Editing a minibinder against a chagasin domain protein

The target was a proteinase inhibitor I42 chagasin domain-containing protein from Bacillales.

Target sequence: MQQVGLESNGQMLTLQVQKQLEILLPSNPTTGYMWVEIHKGDMKFFRLDSSDIITDGSIEQYGKGGHQRWLITSISPGQSDILFRYQQPWDDTTIDQTFQLTVVVSV

Starting binder sequence: SREILMFLQFLEKKVSDEENPPSEKSVLNAFKVLKELIKKMGGIISKEKHRLAKQKHKEAIENLGKGFDPYEELRKLTKTLIEILQ

Predicted starting complex, target first:
């Protein structure tokens, strides 16, 4: 299963049908911030699911703080974008960072 | 309201993380974050629930002044706010 993080921001990734992609983005809720899903993509081509909120158990890299996790499951050929914003969820004036990914599903 | 609930659940998990707990400074900052969040909840929940949320935050702050454990107070407050929203 392919896994990506902030390094994939603005990129295009290709998945074959019936494959999975995991997205892990660092997140610290004690600051009031978390990643908010602005555009989840087109469910005809792939499904985006938010998984368990991760507080280090699934990430072995350097013992740093929590992450938010999403799972993309490809369904049929096509292309769609996802867009997340790191902000206080109740205040759209606090956007700190964006994450955009173009997901291409191919045979 | 869904975004606020997801945030509170994430915060509750983070403050309850025994292996990698947030720093005390982060925990104290989270009380300030929750004060602002409760203000925003005023347009989403009933007046009675909003008064309860404000009262519980005030009680938590008073308990901190009495030397109570900030981690336990934050965990309790966060769980209460989750219950208020559900």
């Amino acid at each position: 299963m392919q896994q990506v993080g902030l390094e994939s921001n603005g990129q295009m990734l290709t998945l074959q049908v019936q494959k999975q992609l995991e997205i892990l983005l660092p997140s610290n809720p004690t600051t009031g911030y978390m990643w908010v899903e602005i555009h989840k993509g087109d469910m005809k081509f792939f499904r985006l699911d938010s998984s368990d909120i991760i507080t280090d158990g699934s990430i072995e890299q350097y013992g740093k703080g929590g992450h938010q996790r999403w799972l993309i499951t490809s369904i049929s050929p096509g292309q769609s974008d996802i867009l997340f914003r790191y902000q206080q969820p109740w205040d759209d004036t606090t956007i700190d960072q964006t994450f955009q990914l173009t997901v291409v599903v191919s045979v | 309201s869904r975004e606020i609930l997801m945030f509170l659940q994430f915060l509750e998990k983070k403050v309850s993380d025994e292996e990698n707990p947030p720093s005390e400074k982060s925990v104290l900052n989270a009380f300030k974050v929750l004060k602002e969040l409760i203000k925003k909840m005023g347009g989403i929940i009933s007046k009675e629930k909003h008064r309860l949320a404000k009262q519980k935050h005030k009680e938590a702050i008073e308990n901190l002044g009495k030397g109570f454990d900030p981690y336990e107070e934050l965990r309790k407050l966060t769980k209460t706010l989750i219950e208020i929203l559900q």

Nothing was measured in a lab, so every structure and every effect described here is a computed prediction.

The first round tried L11I in the binder's first helix, and under that edit predicted affinity went down sharply. Leu11 had rested against the target's Pro29 and Thr30, whereas the isoleucine variant could not be placed reliably on the target. Isoleucine is just as hydrophobic but branches closer to the backbone, so this spot probably depended on side-chain shape. The starting design remained the running best.

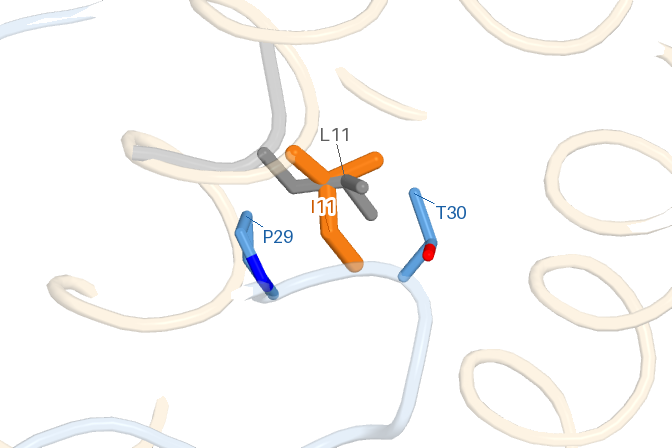
L11I laid onto the earlier pose near target Pro29 and Thr30, with the old side chain gray, the new one orange and target residues blue. These views use one predicted model apiece and draw its polar contacts as dashes; some don't hold up in repeat predictions, and the text doesn't count them.

Variant F7Y/F10E came next, with a predicted loss in affinity. Binder Phe7 had lain against target Pro29, Gly32, Met34, Pro89 and Trp90. Tyrosine added a hydrogen bond to the Pro29 backbone but let go of Pro89. Binder Phe10 had covered target Ser27, Pro29, Ile53 and Gln68, while glutamate kept only Pro29 and put a negative charge near target Asp52. Lost packing and repulsion may have outweighed the new bond, though the two edits' effects could not be separated.

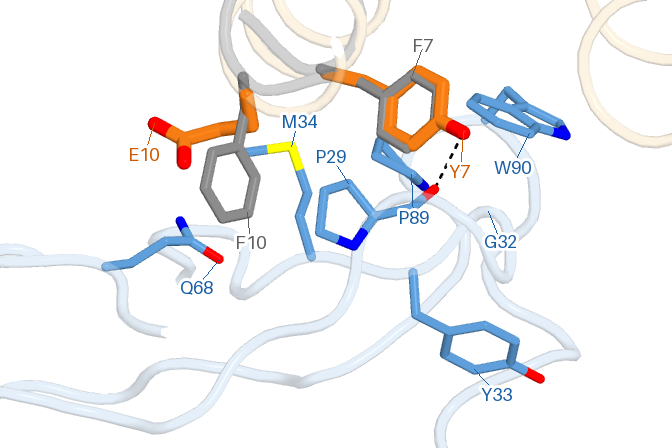
F7Y/F10E with target residues including Pro29, Met34, Gln68, Pro89 and Trp90.

In the presence of E3L/L37W, modelled binding appeared diminished. Binder Glu3 had only grazed the target, and leucine settled against target Met34 and Pro89. In the second helix, binder Trp37 kept leucine's contact with target Trp90 and also reached Pro89. However, the binder shifted, and its Phe7 came away from target Gly32 and Trp90. The added bulk may have cost better contacts than it supplied.

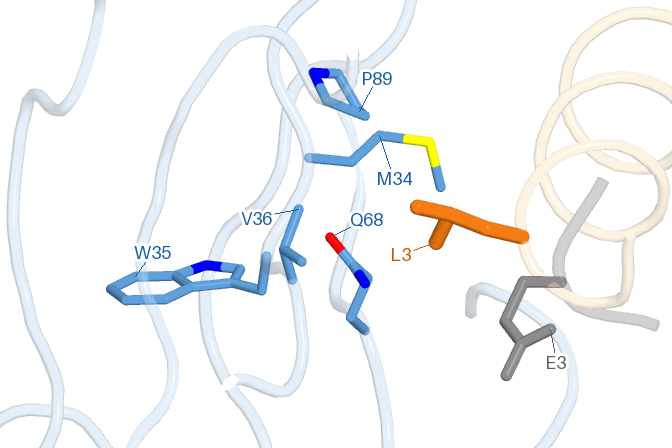
E3L near target Met34, Val36 and Pro89, with the old binder laid onto the new pose.

Under F7M/D17S, predicted affinity fell steeply, and no dependable binding arrangement emerged. The edits removed the binder's Phe7 ring from its broad hydrophobic seat and shortened Asp17, a loop residue that had hydrogen-bonded to target Thr55. Losing the ring was a plausible cause, but this round could not apportion the blame.

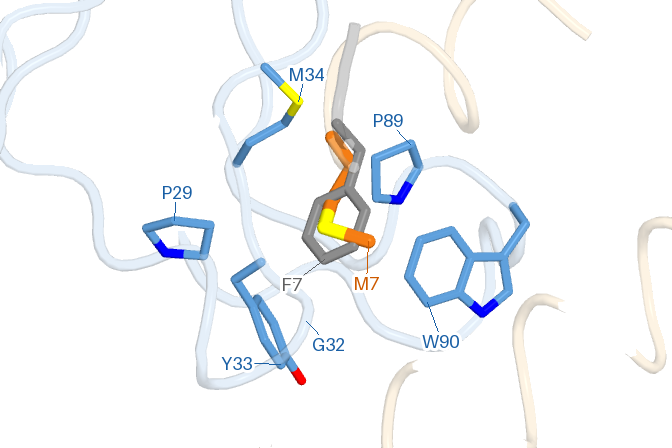
F7M laid onto the earlier pose near target Pro29, Gly32, Met34, Pro89 and Trp90.

Variant F7L/L11I gave a large loss in computed affinity, with its position on the target left uncertain. Both original side chains had touched target Pro29 from neighboring turns of the first helix. Since L11I had done similar damage alone, the result said little about leucine at position 7.

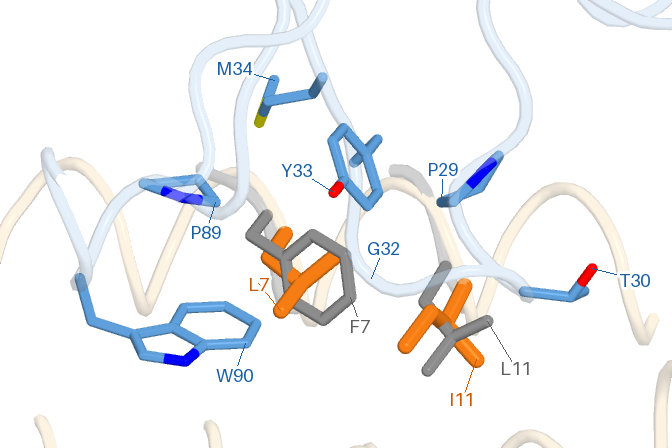
F7L/L11I laid onto the earlier pose near target Pro29, Thr30, Met34 and Trp90.

With M6L/F10L present, predicted binding appeared greatly diminished, again without a trustworthy pose. Binder Met6 had merely brushed target Met34, while Phe10 had reached across to target Ile53 and Gln68. A shorter, branched leucine might not span that gap, although M6L could also have contributed.

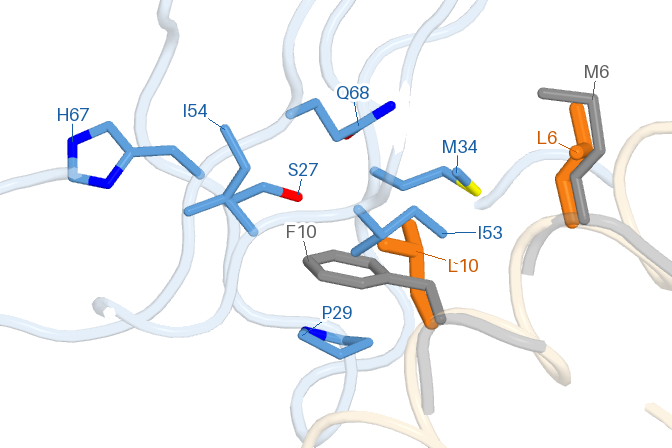
M6L/F10L laid onto the earlier pose near target Ser27, Pro29, Met34, Ile53 and Gln68.

Under A30L, in the second helix, expected affinity went down. Leucine touched target Thr30 just as alanine had, but the binder moved. Its Phe10 lost target Ser27 and Gln68, and its Leu11 lost target Pro29. This suggested that there was room for little more than a methyl group between the helix and Thr30.

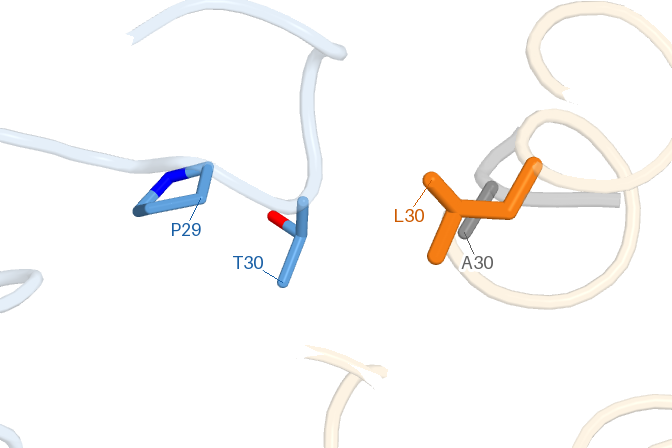
A30L beside target Pro29 and Thr30.

Variant V33A/K40L showed a large predicted loss in affinity and could not be positioned with confidence. Binder Val33 had filled the space against target Thr31, Gly32 and Trp90, and binder Lys40 had also leaned on Trp90. Alanine could have left a cavity, and leucine lacks lysine's reach and charge, so either edit might have loosened the hold on that ring.

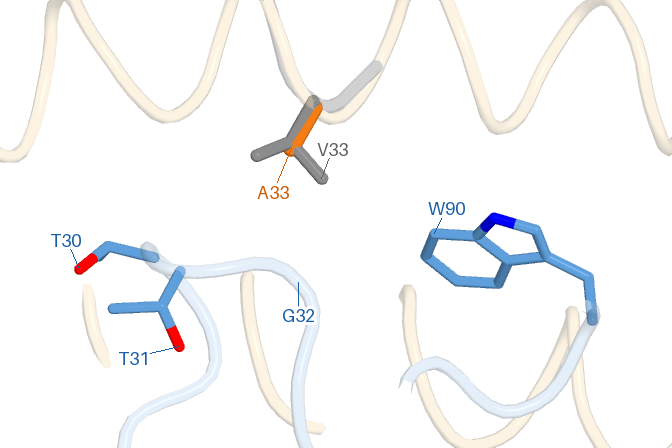
V33A laid onto the earlier pose near target Thr30, Thr31, Gly32 and Trp90.

In the presence of E3W/A30H, modelled binding appeared much weaker, and the placement was unreliable. One ring replaced the binder's lightly engaged Glu3 near target Met34, Val36 and Pro89, and the other replaced its small Ala30 against target Thr30. Crowding at position 30 would agree with the A30L result, but the tryptophan's share was unknown. The starting design was still the running best.

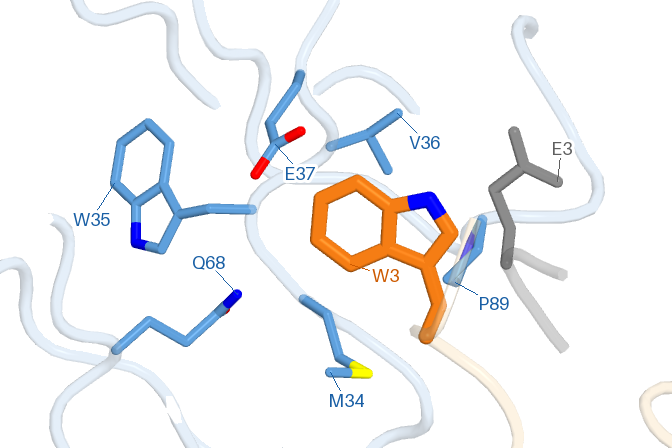
E3W near target Met34, Trp35, Val36 and Pro89.

Under K14S/S26E, predicted affinity went up. Binder Ser14 kept the contact with target Pro29 that lysine had made, using a much smaller side chain. In the second helix, binder Glu26 kept serine's contact with target Thr30 and was long enough to hydrogen-bond to target Asn28. Binder Asn20 also gained a hydrogen bond to the backbone of target Thr55. These polar links may explain the gain, though neither edit was tested alone. Both were carried forward in the new running best.

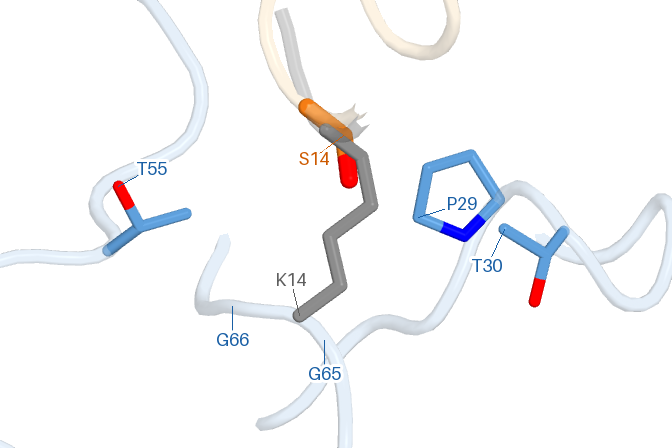
K14S near target Pro29, Thr30 and Thr55.

Variant E19R/A30L, built on that design, lost predicted affinity. The binder's loop residue Glu19 had skimmed target Asp56 and Gly57, and arginine made no lasting contact despite being opposite in charge to Asp56. Binder Leu30 still touched target Thr30, but binder Leu11 no longer did, and the newly gained hydrogen bonds from Asn20 and Glu26 disappeared. Crowding by leucine again seemed a likely contributor.

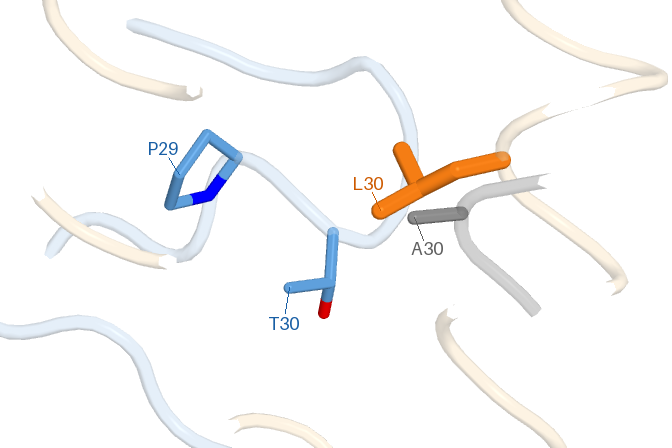
A30L next to target Pro29 and Thr30.

With L11W present, computed binding appeared severely diminished. Tryptophan touched target Pro29 and Thr30 as leucine had, but the binder's second helix paid for it. Its Glu26 and Ala30 came off Thr30, and its Asn29 lost a hydrogen bond to the Thr30 backbone. The large ring probably acted as a wedge. Together with L11I, this pointed to a site particular about both size and shape.

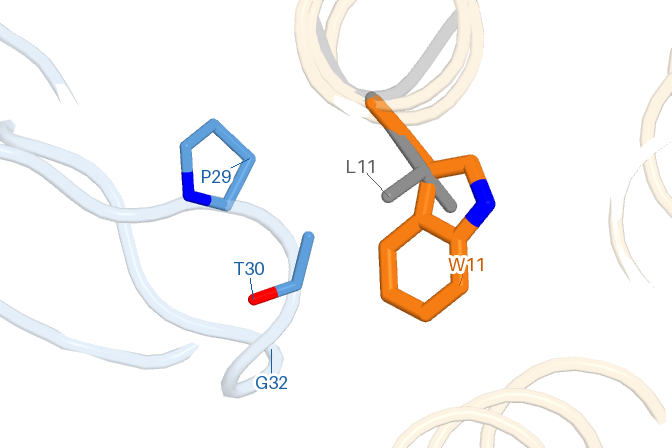
L11W beside target Pro29, Thr30 and Gly32.

Under F10M, predicted affinity rose. In the running best, binder Phe10 had been lying against target Met34, Ile53 and Gln68, and methionine touched the same residues, so the contacts alone did not explain the gain. A long, flexible, unbranched hydrophobic chain may simply have fitted better than a rigid ring. That would also be consistent with the poorer variants containing charged glutamate or shorter leucine here. F10M joined the running best.

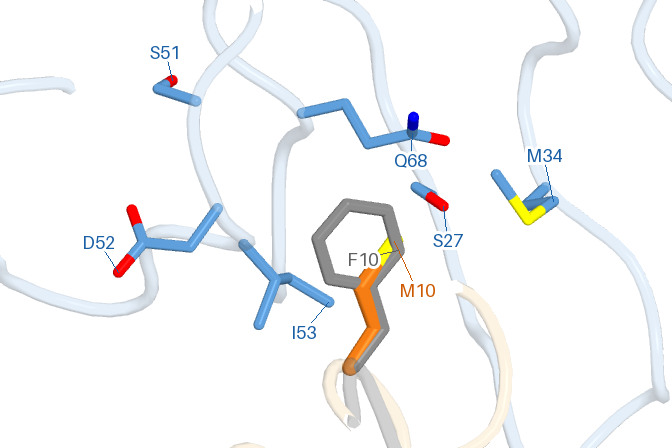
F10M among target residues including Met34, Ile53 and Gln68.

Variant E3R/D17S brought a gain in modelled affinity. Where binder Glu3 had hardly reached the target, arginine lay along target Val36 and Pro89, hydrogen-bonded to the Pro89 backbone and formed a salt bridge with target Asp92. Its long stem and positive tip suited a hydrophobic patch with an acidic edge, offering polar bonds that the earlier leucine could not. Binder Ser17 preserved aspartate's packing and hydrogen bond with target Thr55, while binder Glu19 moved against the like-charged target Asp56.

The new contacts pointed toward arginine as the source of the gain, although it was never tested alone. Serine's tolerance here also made F7M the likelier problem in the earlier F7M/D17S variant. Both E3R and D17S were kept in the running best.

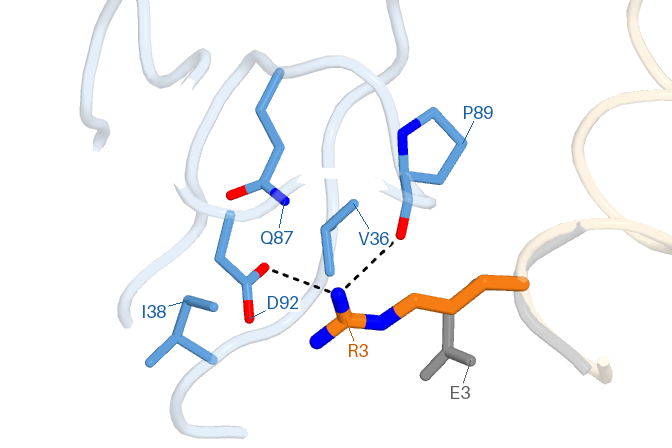
E3R near target Val36, Gln87, Pro89 and Asp92.

In the presence of F7M/L11G, predicted binding appeared diminished. Binder Met7 retained most of phenylalanine's neighbors, trading target Pro29 for Tyr33. Binder Gly11, with no side chain, lost target Thr30 and scarcely met Pro29. The binder's Ile4, Ser14 and Ser17 also lost packing against target Trp90, Pro29 and Thr55, respectively. Uncovering Pro29 probably hurt, and glycine may have made the helix less stable as well.

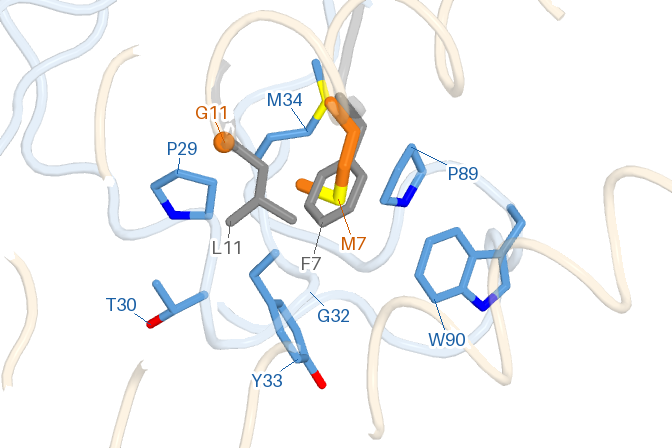
F7M/L11G with target residues including Pro29, Thr30, Tyr33, Met34 and Trp90.

Under I45V/A60S, expected affinity held about steady. Binder position 45 sat in a loop and position 60 in the third helix, and neither had a stable contact with the target before or after the edits. Such modest changes away from the interface had little obvious way to matter, and they were not kept.

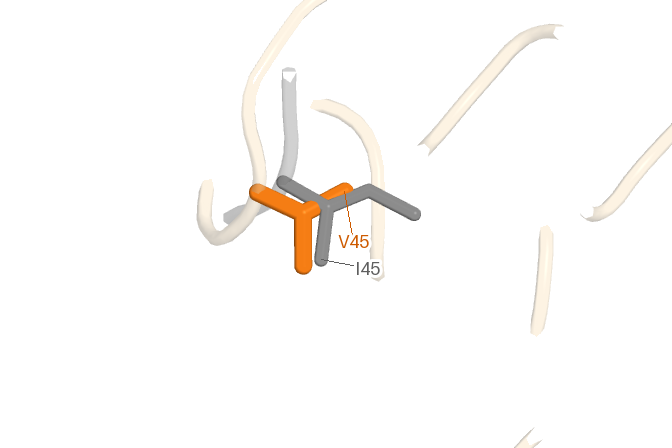
I45V, with no target residue close enough to be drawn.

Variant G65K showed essentially no change in predicted affinity. Neither glycine nor lysine at this third-helix position of the binder engaged the target, so the added charge had no partner there. The running best stayed as it was.

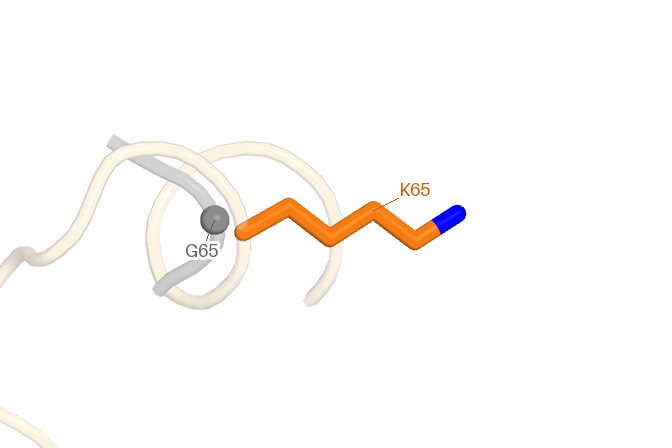
G65K, with no target residue near enough to be drawn.

The best design overall therefore carried E3R/F10M/K14S/D17S/S26E. Its predicted binding was far better than that of the starting design, and its interface was modelled with confidence.

Final binder sequence: SRRILMFLQMLEKSVSSEENPPSEKEVLNAFKVLKELIKKMGGIISKEKHRLAKQKHKEAIENLGKGFDPYEELRKLTKTLIEILQ

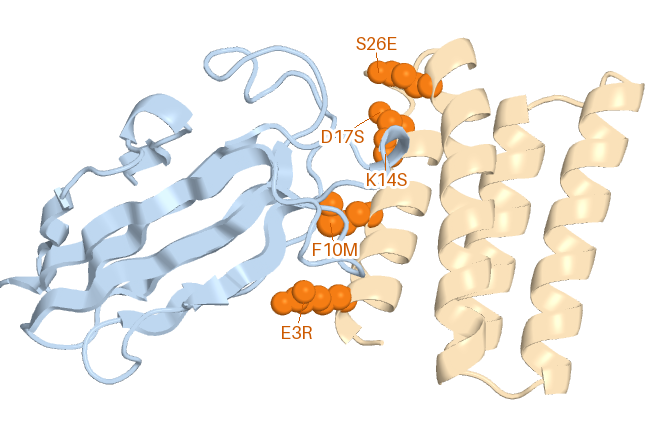
The final complex, with the target pale blue, the binder pale orange and side chains that differ from the start shown as orange spheres.

Taken together, the predictions favored a close hydrophobic fit over the target's Pro29 to Met34 stretch and its Pro89 and Trp90. On the binder, that meant leucine at 11, a flexible methionine at 10 and a small alanine at 30. Phe7 and Val33 also looked worth keeping, although they were only changed alongside other residues. Binder Ile4, Leu37 and Lys40 completed the cover over target Trp90, and binder Asn29 bonded to the target's Thr30 backbone.

Around that core, the predictions favored polar side chains that could reach a specific partner. Binder Arg3 met target Asp92 and the Pro89 backbone, binder Glu26 met target Asn28, and binder Ser17 met target Thr55, while serine sufficed at binder position 14. The unedited binder Lys13 also formed a salt bridge with target Asp52 in the final model.

The clearest things to avoid were isoleucine or tryptophan at binder position 11 and extra bulk at 30. On the weaker evidence of paired edits, the predictions also disfavored glycine at 11, replacing Phe7, putting glutamate or leucine at 10, and trimming the side chains against target Trp90. The edits tried away from the interface offered no predicted benefit.